Scientist: The target is a sulfurtransferase from a Gammaproteobacteria bacterium.

Target sequence: MLNHDKGLELNSKGYLINFAAWNKDFALQMAKEHSLELTECHWLIINFLRDYYLEFGIAPDAREIIKKLGKTIVSDMPCSKKRLESLFSNGGCKLACKIAGLPDCHCRGV

Starting nanobody, numbered sequentially along the chain: QVQLVESGGGLVQAGGSLKVSCAASGRTLDVYPMAWFRQAPGKEREFVSGIGLFRPPQYADSVKGRFTISRDNTKNTVSLQMDSLKPEDTAVYYCAALILGGFGINRPSDFDYWGQGTQVTVSS

The two are predicted to dock like this:
């Protein structure tokens, strides 16, 4: 498959096996396959997830993401705390992890 | 709209120290990767140092141990403390921010916004 030829192989649950092979085009393609256009707010979450995973070796849960990003977002126009919360409703957390190329996700009620 | 403005460049003798700063306006950048690059005459722009949200600061091998990047989110600034300066550190130093991409703070093409640069000259 095309993903295998580029080192972008997914596991049976749809998560990227090789975290380091991730690139921007992978994220855009994953989002497109789920009919999602990546906005700046989405990229904020993707960058957060990847940086968190690189440091701690685990995926954060959705409440931790909203808590930490919500505390650091001030009057910034591209993303608000309320917008972050809406992006994680009804399966958005799992999708964010897949787009960010994490090997799993800890999605709980948000 | 993001604007990045570098300051603190100048002339310094070898072995000396200098601090360059990058002030961001138009947006708070405390949740975005930021980096310093430099470009000497006749050379390509090269990565110097970067800072993210969680990972420890990253440094090019040529400056590791001599340069320290820091971020002050209350002032929306990123600074580079440069100690034990050498003539080969002479360059225009650029501040950059990554907003619309999610990997690596090492390549100029990964960064969306750039300052105009500040000249650092190290005399022998």
């Amino acid at each position: 498959m095309l993903n295998h030829d580029k080192g972008l192989e997914l596991n049976s649950k749809g998560y990227l096996i090789n975290f380091a092979a991730w690139n921007k085009d992978f994220a855009l393609q994953m989002a497109k396959e789920h009919s999602l256009e990546l906005t700046e707010c989405h990229w904020l979450i993707i960058n957060f997830l990847r940086d968190y995973y690189l440091e701690f070796g685990i995926a954060p849960d959705a409440r931790e993401i909203i808590k930490k990003l919500g505390k650091t977002i001030v009057s910034d126009m591209p993303c608000s705390k309320k917008r972050l919360e809406s992006l994680f409703s009804n399966g958005g957390c799992k999708l964010a992890c897949k787009i960010a190329g994490l090997p799993d996700c800890h999605c709980r009620g948000v | 709209q993001v604007q990045l403005v570098e300051s603190g460049g100048g002339l310094v003798q070898a072995g000396g120290s200098l601090k360059v700063s990058c002030a961001a306006s138009g947006r708070t950048l405390d949740v975005y990767p930021m980096a310093w690059f430099r470009q000497a005459p006749g050379k390509e722009r090269e990565f110097v140092s970067g800072i993210g949200l969680f990972r420890p600061p990253q440094y090019a091998d040529s400056v590791k141990g001599r340069f320290t990047i820091s971020r002050d989110n209350t002032k929306n600034t990123v600074s580079l403390q440069m100690d034990s300066l050498k003539p080969e550190d002479t360059a225009v130093y650029y501040c950059a921010a990554l907003i619309l991409g999610g990997f690596g703070i090492n390549r100029p093409s990964d960064f969306d916004y750039w300052g105009q640069g500040t000249q650092v000259t190290v005399s022998s």

Colleague: Every structure and binding outcome here is a computed prediction, not a measurement.

Scientist: The binder's Phe103, in CDR3, rests against target Trp22. What's the likely effect of p.Phe103Asp?

Colleague: Likely no real change in predicted binding. Asp103 instead meets target Asn23 and hydrogen-bonds to the Lys24 backbone, perhaps offsetting the lost aromatic contact. We keep the starting design.

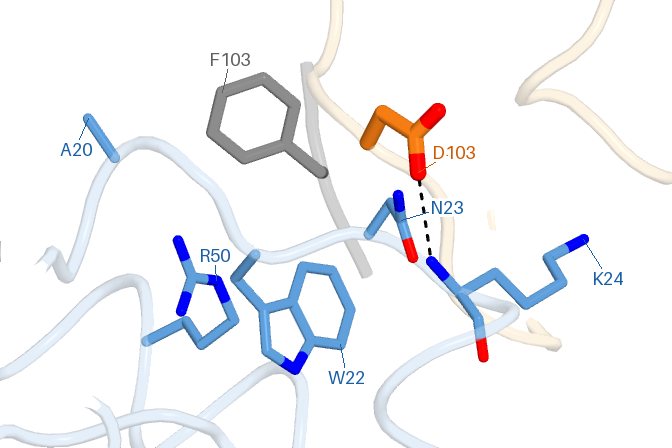
Binder p.Phe103Asp near target Trp22, Asn23 and Lys24, with the old side chain gray, the new one orange and target residues blue. In every panel, a dashed line is a polar contact in that particular model; a bond that most other predictions lack is treated as absent in the text.

Scientist: In CDR1, Arg27 forms a salt bridge with target Glu40, and Tyr32 touches target Leu44. In CDR3, Gly101 grazes the target's Trp43 and Asn47. Is p.Arg27Asn/p.Tyr32Met/p.Gly101Phe worth synthesizing, going by predicted binding?

Colleague: No, it's predicted to bind worse. Its placement on the target is uncertain, so losing the charge and crowding position 101 are only possible explanations.

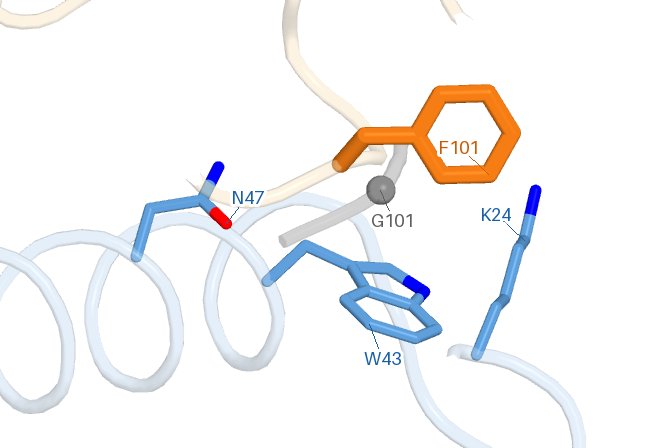
Binder p.Gly101Phe, overlaid on the earlier pose, near target Lys24, Trp43 and Asn47.

Scientist: Arg55, in CDR2, pairs with target Asp51 and lies along the target's Leu54 and Glu55. Is p.Arg55Lys predicted to strengthen or weaken binding?

Colleague: It's predicted to weaken it, and no reliable pose emerges. Lysine keeps the charge, which suggests arginine's reach or broad guanidinium group matters too.

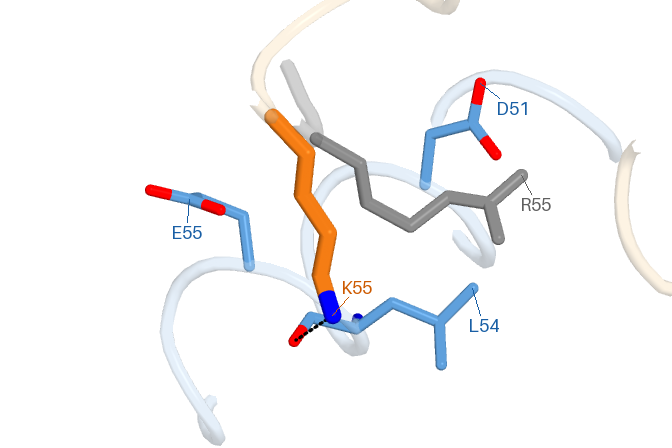
Binder p.Arg55Lys near target Asp51, Leu54 and Glu55.

Scientist: Leu100, in CDR3, touches the target's Glu40 and Trp43 and makes a backbone hydrogen bond with its Lys24. Is p.Leu100Tyr worth pursuing?

Colleague: Yes, it's predicted to bind better, and becomes the best design so far. Tyr100 keeps those contacts, and its ring may cover Trp43 more fully. Binder Asp112 gains a salt bridge to Lys24, while Phe103 leaves target Trp22.

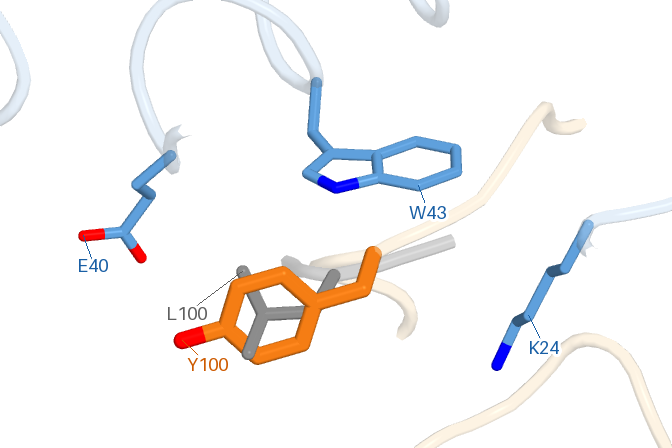
Binder p.Leu100Tyr near target Lys24, Glu40 and Trp43.

Scientist: In that design, CDR2's Leu53 only skims the target's Phe48, Asp51 and Leu69, and Phe103 makes a backbone hydrogen bond with target Asn47. Summarise the consequence of p.Leu53Met/p.Phe103Asp.

Colleague: Enhanced predicted binding, so both changes carry forward. Met53 settles against the target's Asn47, Phe48 and Asp51, with a backbone hydrogen bond to Asp51. Asp103 pairs with target Arg50 and touches Leu54, although binder Asp112 loses its bridge. Flexible packing and complementary charge could both help, but I can't divide the credit.

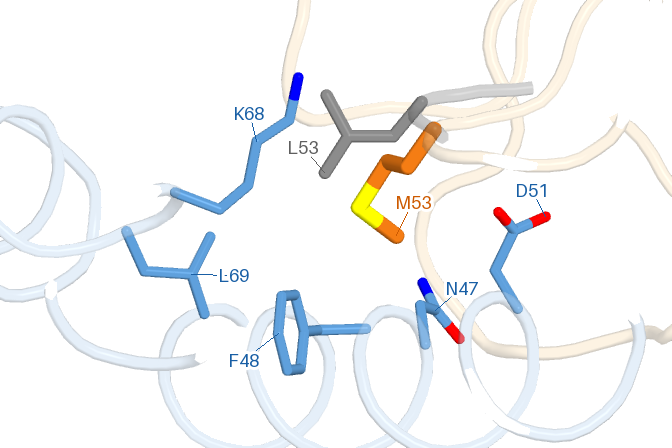
Binder p.Leu53Met near target Asn47, Phe48 and Asp51.

Scientist: CDR1's Val31 touches the target's Leu44, Leu69 and Thr72, while CDR2's Gly52 hardly reaches target Asp51. Is the binder improved by p.Val31Ala/p.Gly52Tyr?

Colleague: It appears not; predicted binding is about level, so neither is kept. Ala31 only brushes Leu44 and Leu69, and the new tyrosine makes little contact. Binder Arg55 and Gly101 lose backbone hydrogen bonds, apparently at little net cost.

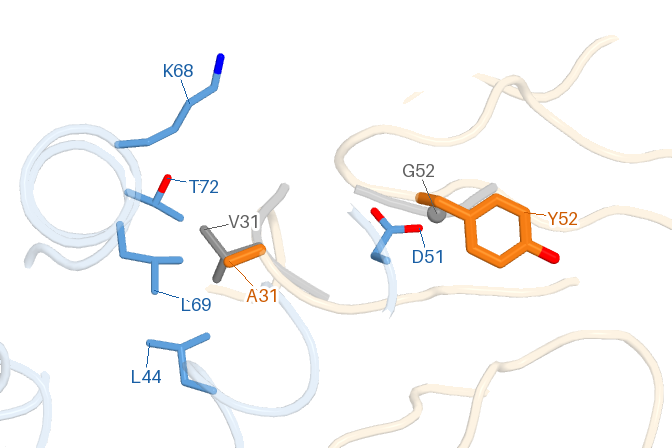
Binder p.Val31Ala/p.Gly52Tyr near target Leu44, Asp51, Leu69 and Thr72.

Scientist: Arg27 pairs with target Glu40 and touches its Met77 and Pro78. Gly52 skims target Asp51, and Asp103 pairs with target Arg50. What's the likely effect of p.Arg27Ile/p.Gly52Asn/p.Asp103Ala?

Colleague: A predicted loss in binding. Ile27 finds no lasting partner, Asn52 touches Asp51, and Ala103 lies against Arg50 and Asp51. Losing both salt bridges is a plausible cause, though no change is isolated.

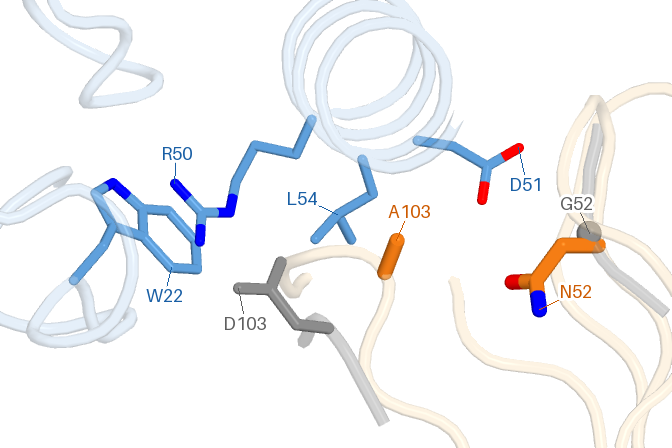
Binder p.Asp103Ala/p.Gly52Asn near target Arg50, Asp51 and Leu54.

Scientist: Arg55 holds its salt bridge to target Asp51, while CDR3's Asp112 now has no persistent target contact. Is p.Arg55Thr/p.Asp112Asn worth synthesizing?

Colleague: No, it's expected to bind far worse. Thr55 hydrogen-bonds to Asp51 and still touches the target's Leu54 and Glu55, but cannot pair charges. Asn112 stays uninvolved, so I suspect position 55.

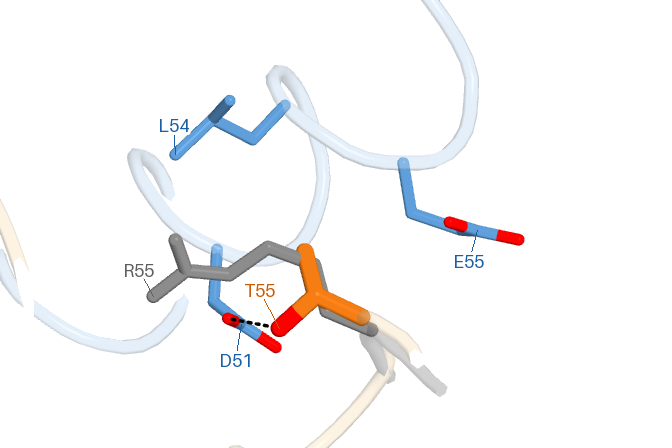
Binder p.Arg55Thr near target Asp51, Leu54 and Glu55.

Scientist: Tyr100 hydrogen-bonds to target Glu40 and lies against its Trp43, and Asp103 bridges to its Arg50. Is p.Tyr100Asn/p.Asp103Leu predicted to strengthen or weaken binding?

Colleague: It's predicted to weaken it. Asn100 touches Trp43 and makes a backbone hydrogen bond with target Lys24, but loses Glu40. Leu103 offers Arg50 only a backbone hydrogen bond. Either the missing ring or the missing charge could be responsible.

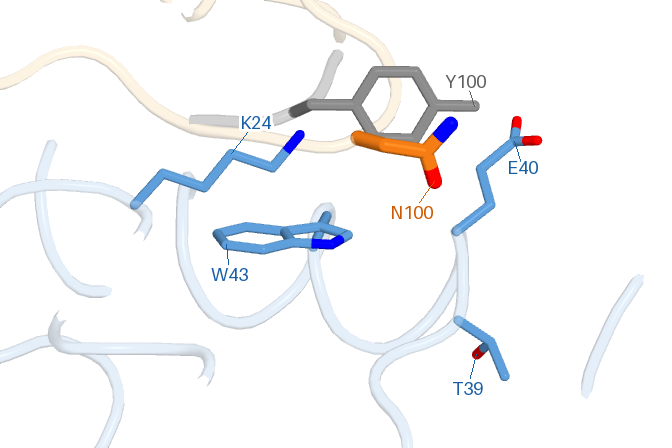
Binder p.Tyr100Asn near target Lys24, Glu40 and Trp43.

Scientist: CDR2's Pro56 grazes target Glu55, Tyr100 meets the target's Glu40 and Trp43, and CDR3's Gly102 skims its Trp22 and Asn47. Is p.Pro56Asn/p.Tyr100Glu/p.Gly102Asp worth pursuing?

Colleague: No, predicted binding is much worse, with no trustworthy pose. Glu100 might repel Glu40, and replacing proline and glycine could reshape the loops, but that's conjecture.

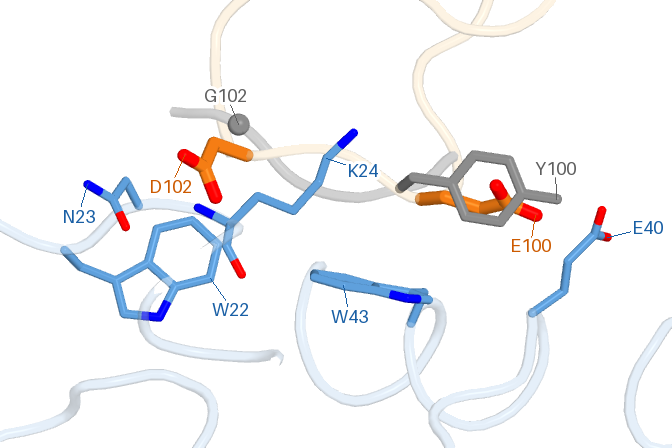
Binder p.Tyr100Glu/p.Gly102Asp, overlaid on the earlier pose, near target Trp22, Glu40 and Trp43.

Scientist: CDR1's Asp30 makes a salt bridge and a backbone hydrogen bond with target Lys68. Val31 touches the target's Leu44, Leu69 and Thr72, and Gly52 skims its Asp51. Summarise the consequence of p.Asp30Ser/p.Val31Ala/p.Gly52Tyr.

Colleague: Enhanced predicted binding, making this the best design so far. Ser30 has no stable contact, and Ala31 and binder Tyr52 touch the target only lightly. Those two changes are neutral without the serine, so it seems to tip the balance in their company. The contacts don't explain why, since a salt bridge disappears.

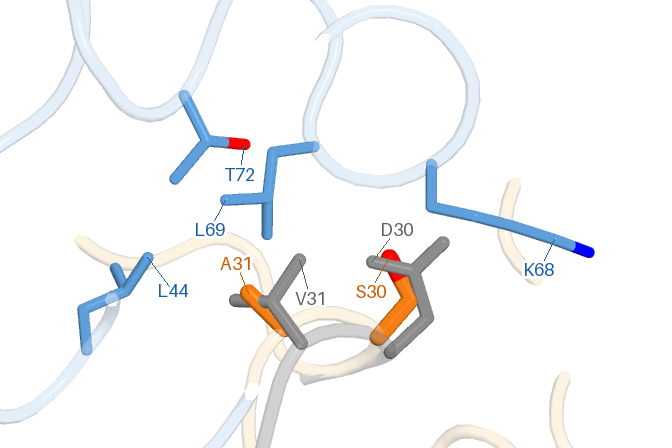
Binder p.Val31Ala/p.Asp30Ser near target Leu44, Lys68, Leu69 and Thr72.

Scientist: CDR1's Thr28 brushes the target's Thr72 and Asp76, and Gly101 sits loosely among its Trp22, Lys24, Trp43 and Asn47. Is the binder improved by p.Thr28Tyr/p.Gly101Asp?

Colleague: It appears not; predicted binding worsens. Tyr28 only grazes target Ser75. Asp101 meets Trp22, while binder Tyr100 loses its backbone hydrogen bond with Lys24. A side chain at 101 may displace the loop, though Tyr28 could contribute.

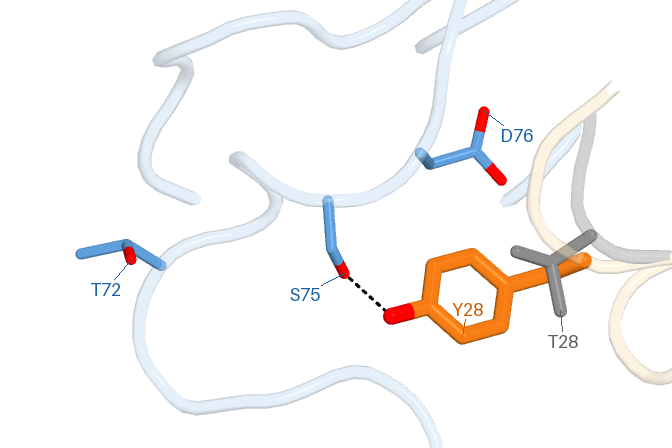
Binder p.Thr28Tyr near target Thr72, Ser75 and Asp76.

Scientist: Arg55 still pairs with target Asp51, alongside the target's Leu54 and Glu55. What's the likely effect of p.Arg55Asn?

Colleague: A large predicted loss in binding. Asn55 hydrogen-bonds to Asp51 and keeps both neighbours, but the salt bridge goes. With lysine and threonine also faring poorly, this acidic patch seems to favor arginine's charge and shape together.

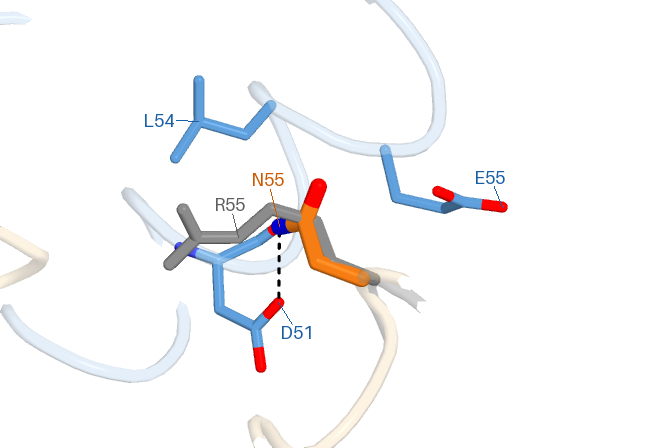
Binder p.Arg55Asn near target Asp51, Leu54 and Glu55.

Scientist: Asp103 pairs with target Arg50 and touches its Leu54. Is p.Asp103Glu worth synthesizing?

Colleague: No, it's predicted to bind worse. Glu103 keeps the salt bridge but loses Leu54, and binder Arg27 leaves target Met77. The extra methylene may spoil the fit despite the matching charge.

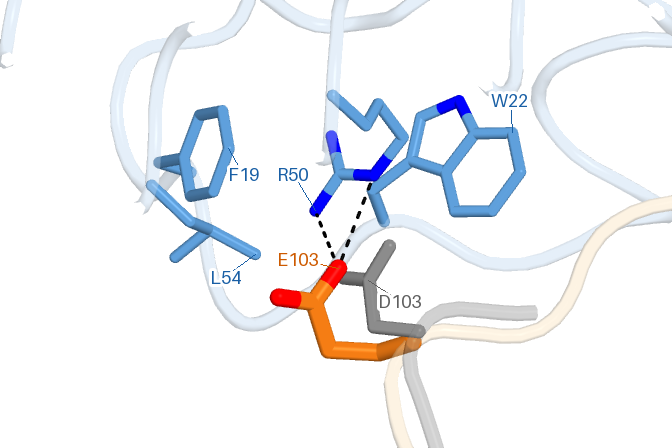
Binder p.Asp103Glu near target Arg50 and Leu54.

Scientist: Binder Tyr52 skims target Asp51. CDR3's Ile99 touches target Glu40 and makes a backbone hydrogen bond with its Asn47, and Asp103 bridges to its Arg50. Is p.Tyr52Gly/p.Ile99Val/p.Asp103Ala predicted to strengthen or weaken binding?

Colleague: It's predicted to weaken it greatly. Gly52 stays peripheral, Val99 keeps the hydrogen bond but loses Glu40, and Ala103 hardly reaches Arg50. Lost packing and lost charge pairing may add up.

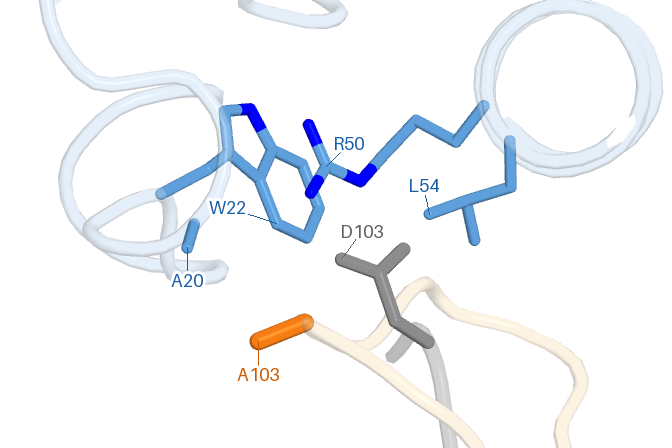
Binder p.Asp103Ala near target Trp22, Arg50 and Leu54.

Scientist: Tyr113, in CDR3, just brushes target Glu40. Is p.Tyr113Asn worth pursuing?

Colleague: Not for binding, which is predicted to stay about the same. Asn113 makes no consistent contact, suggesting the ring adds little. We keep tyrosine.

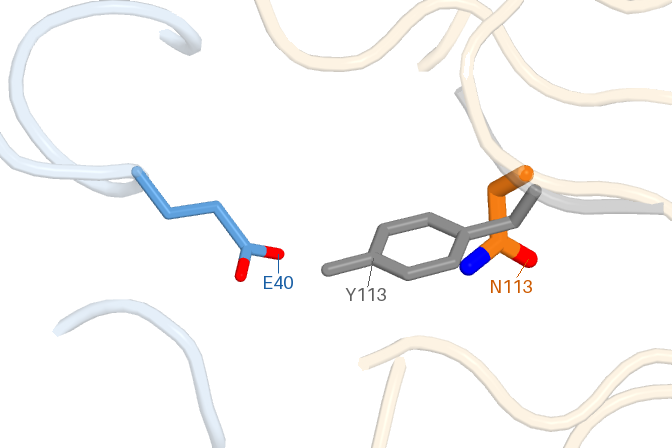
Binder p.Tyr113Asn near target Glu40.

Scientist: Asp103 sits against the target's Arg50 and Leu54. Summarise the consequence of p.Asp103Trp.

Colleague: Sharply reduced predicted binding. Trp103 trades the salt bridge for a backbone hydrogen bond with Arg50, and binder Tyr100 loses its bond to target Lys24. The bulky, uncharged ring probably shifts the loop.

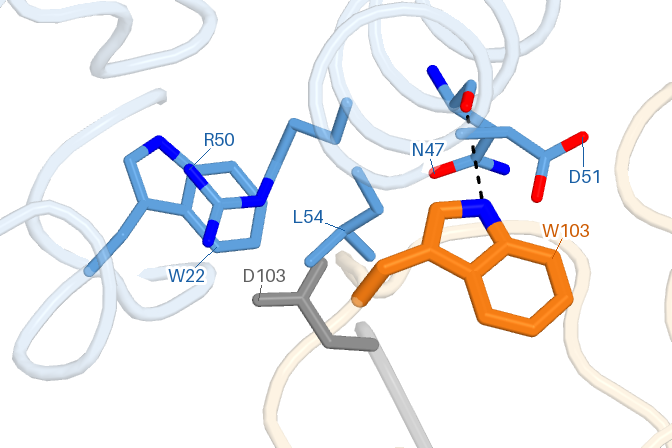
Binder p.Asp103Trp near target Trp22, Arg50 and Leu54.

Scientist: Which design is best overall?

Colleague: The one carrying p.Asp30Ser/p.Val31Ala/p.Gly52Tyr/p.Leu53Met/p.Leu100Tyr/p.Phe103Asp. It's predicted to bind far better than the start, with a confidently modelled interface.

Its sequence: QVQLVESGGGLVQAGGSLKVSCAASGRTLSAYPMAWFRQAPGKEREFVSGIYMFRPPQYADSVKGRFTISRDNTKNTVSLQMDSLKPEDTAVYYCAALIYGGDGINRPSDFDYWGQGTQVTVSS

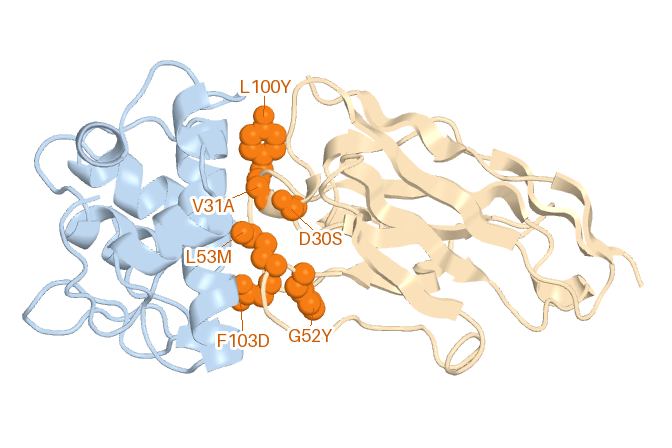
The final complex, with the target pale blue, the binder pale orange and side chains that differ from the start as orange spheres.

Scientist: What does this target want from a binder?

Colleague: The predictions favor precisely fitted charges along its helices: binder Arg55 against target Asp51, and binder Asp103 against target Arg50. Even lysine and glutamate, respectively, fall short. Arg27 pairing with target Glu40 also looks useful, though it is never changed alone.

For packing, they favor an aromatic Tyr100 against the target's Trp43 and Glu40, beside Ile99, with Met53 against target Phe48. Binder Tyr32 covers target Leu44, and Phe54, never varied, nestles among the target's Phe48, Tyr52 and Phe56. Binder Tyr113 seems dispensable, as does the bridge from position 30 to target Lys68.

They argue against replacing Arg55, putting a longer or uncharged side chain at 103 and, more tentatively, losing the ring at 100 or adding side chains at glycines 101 and 102.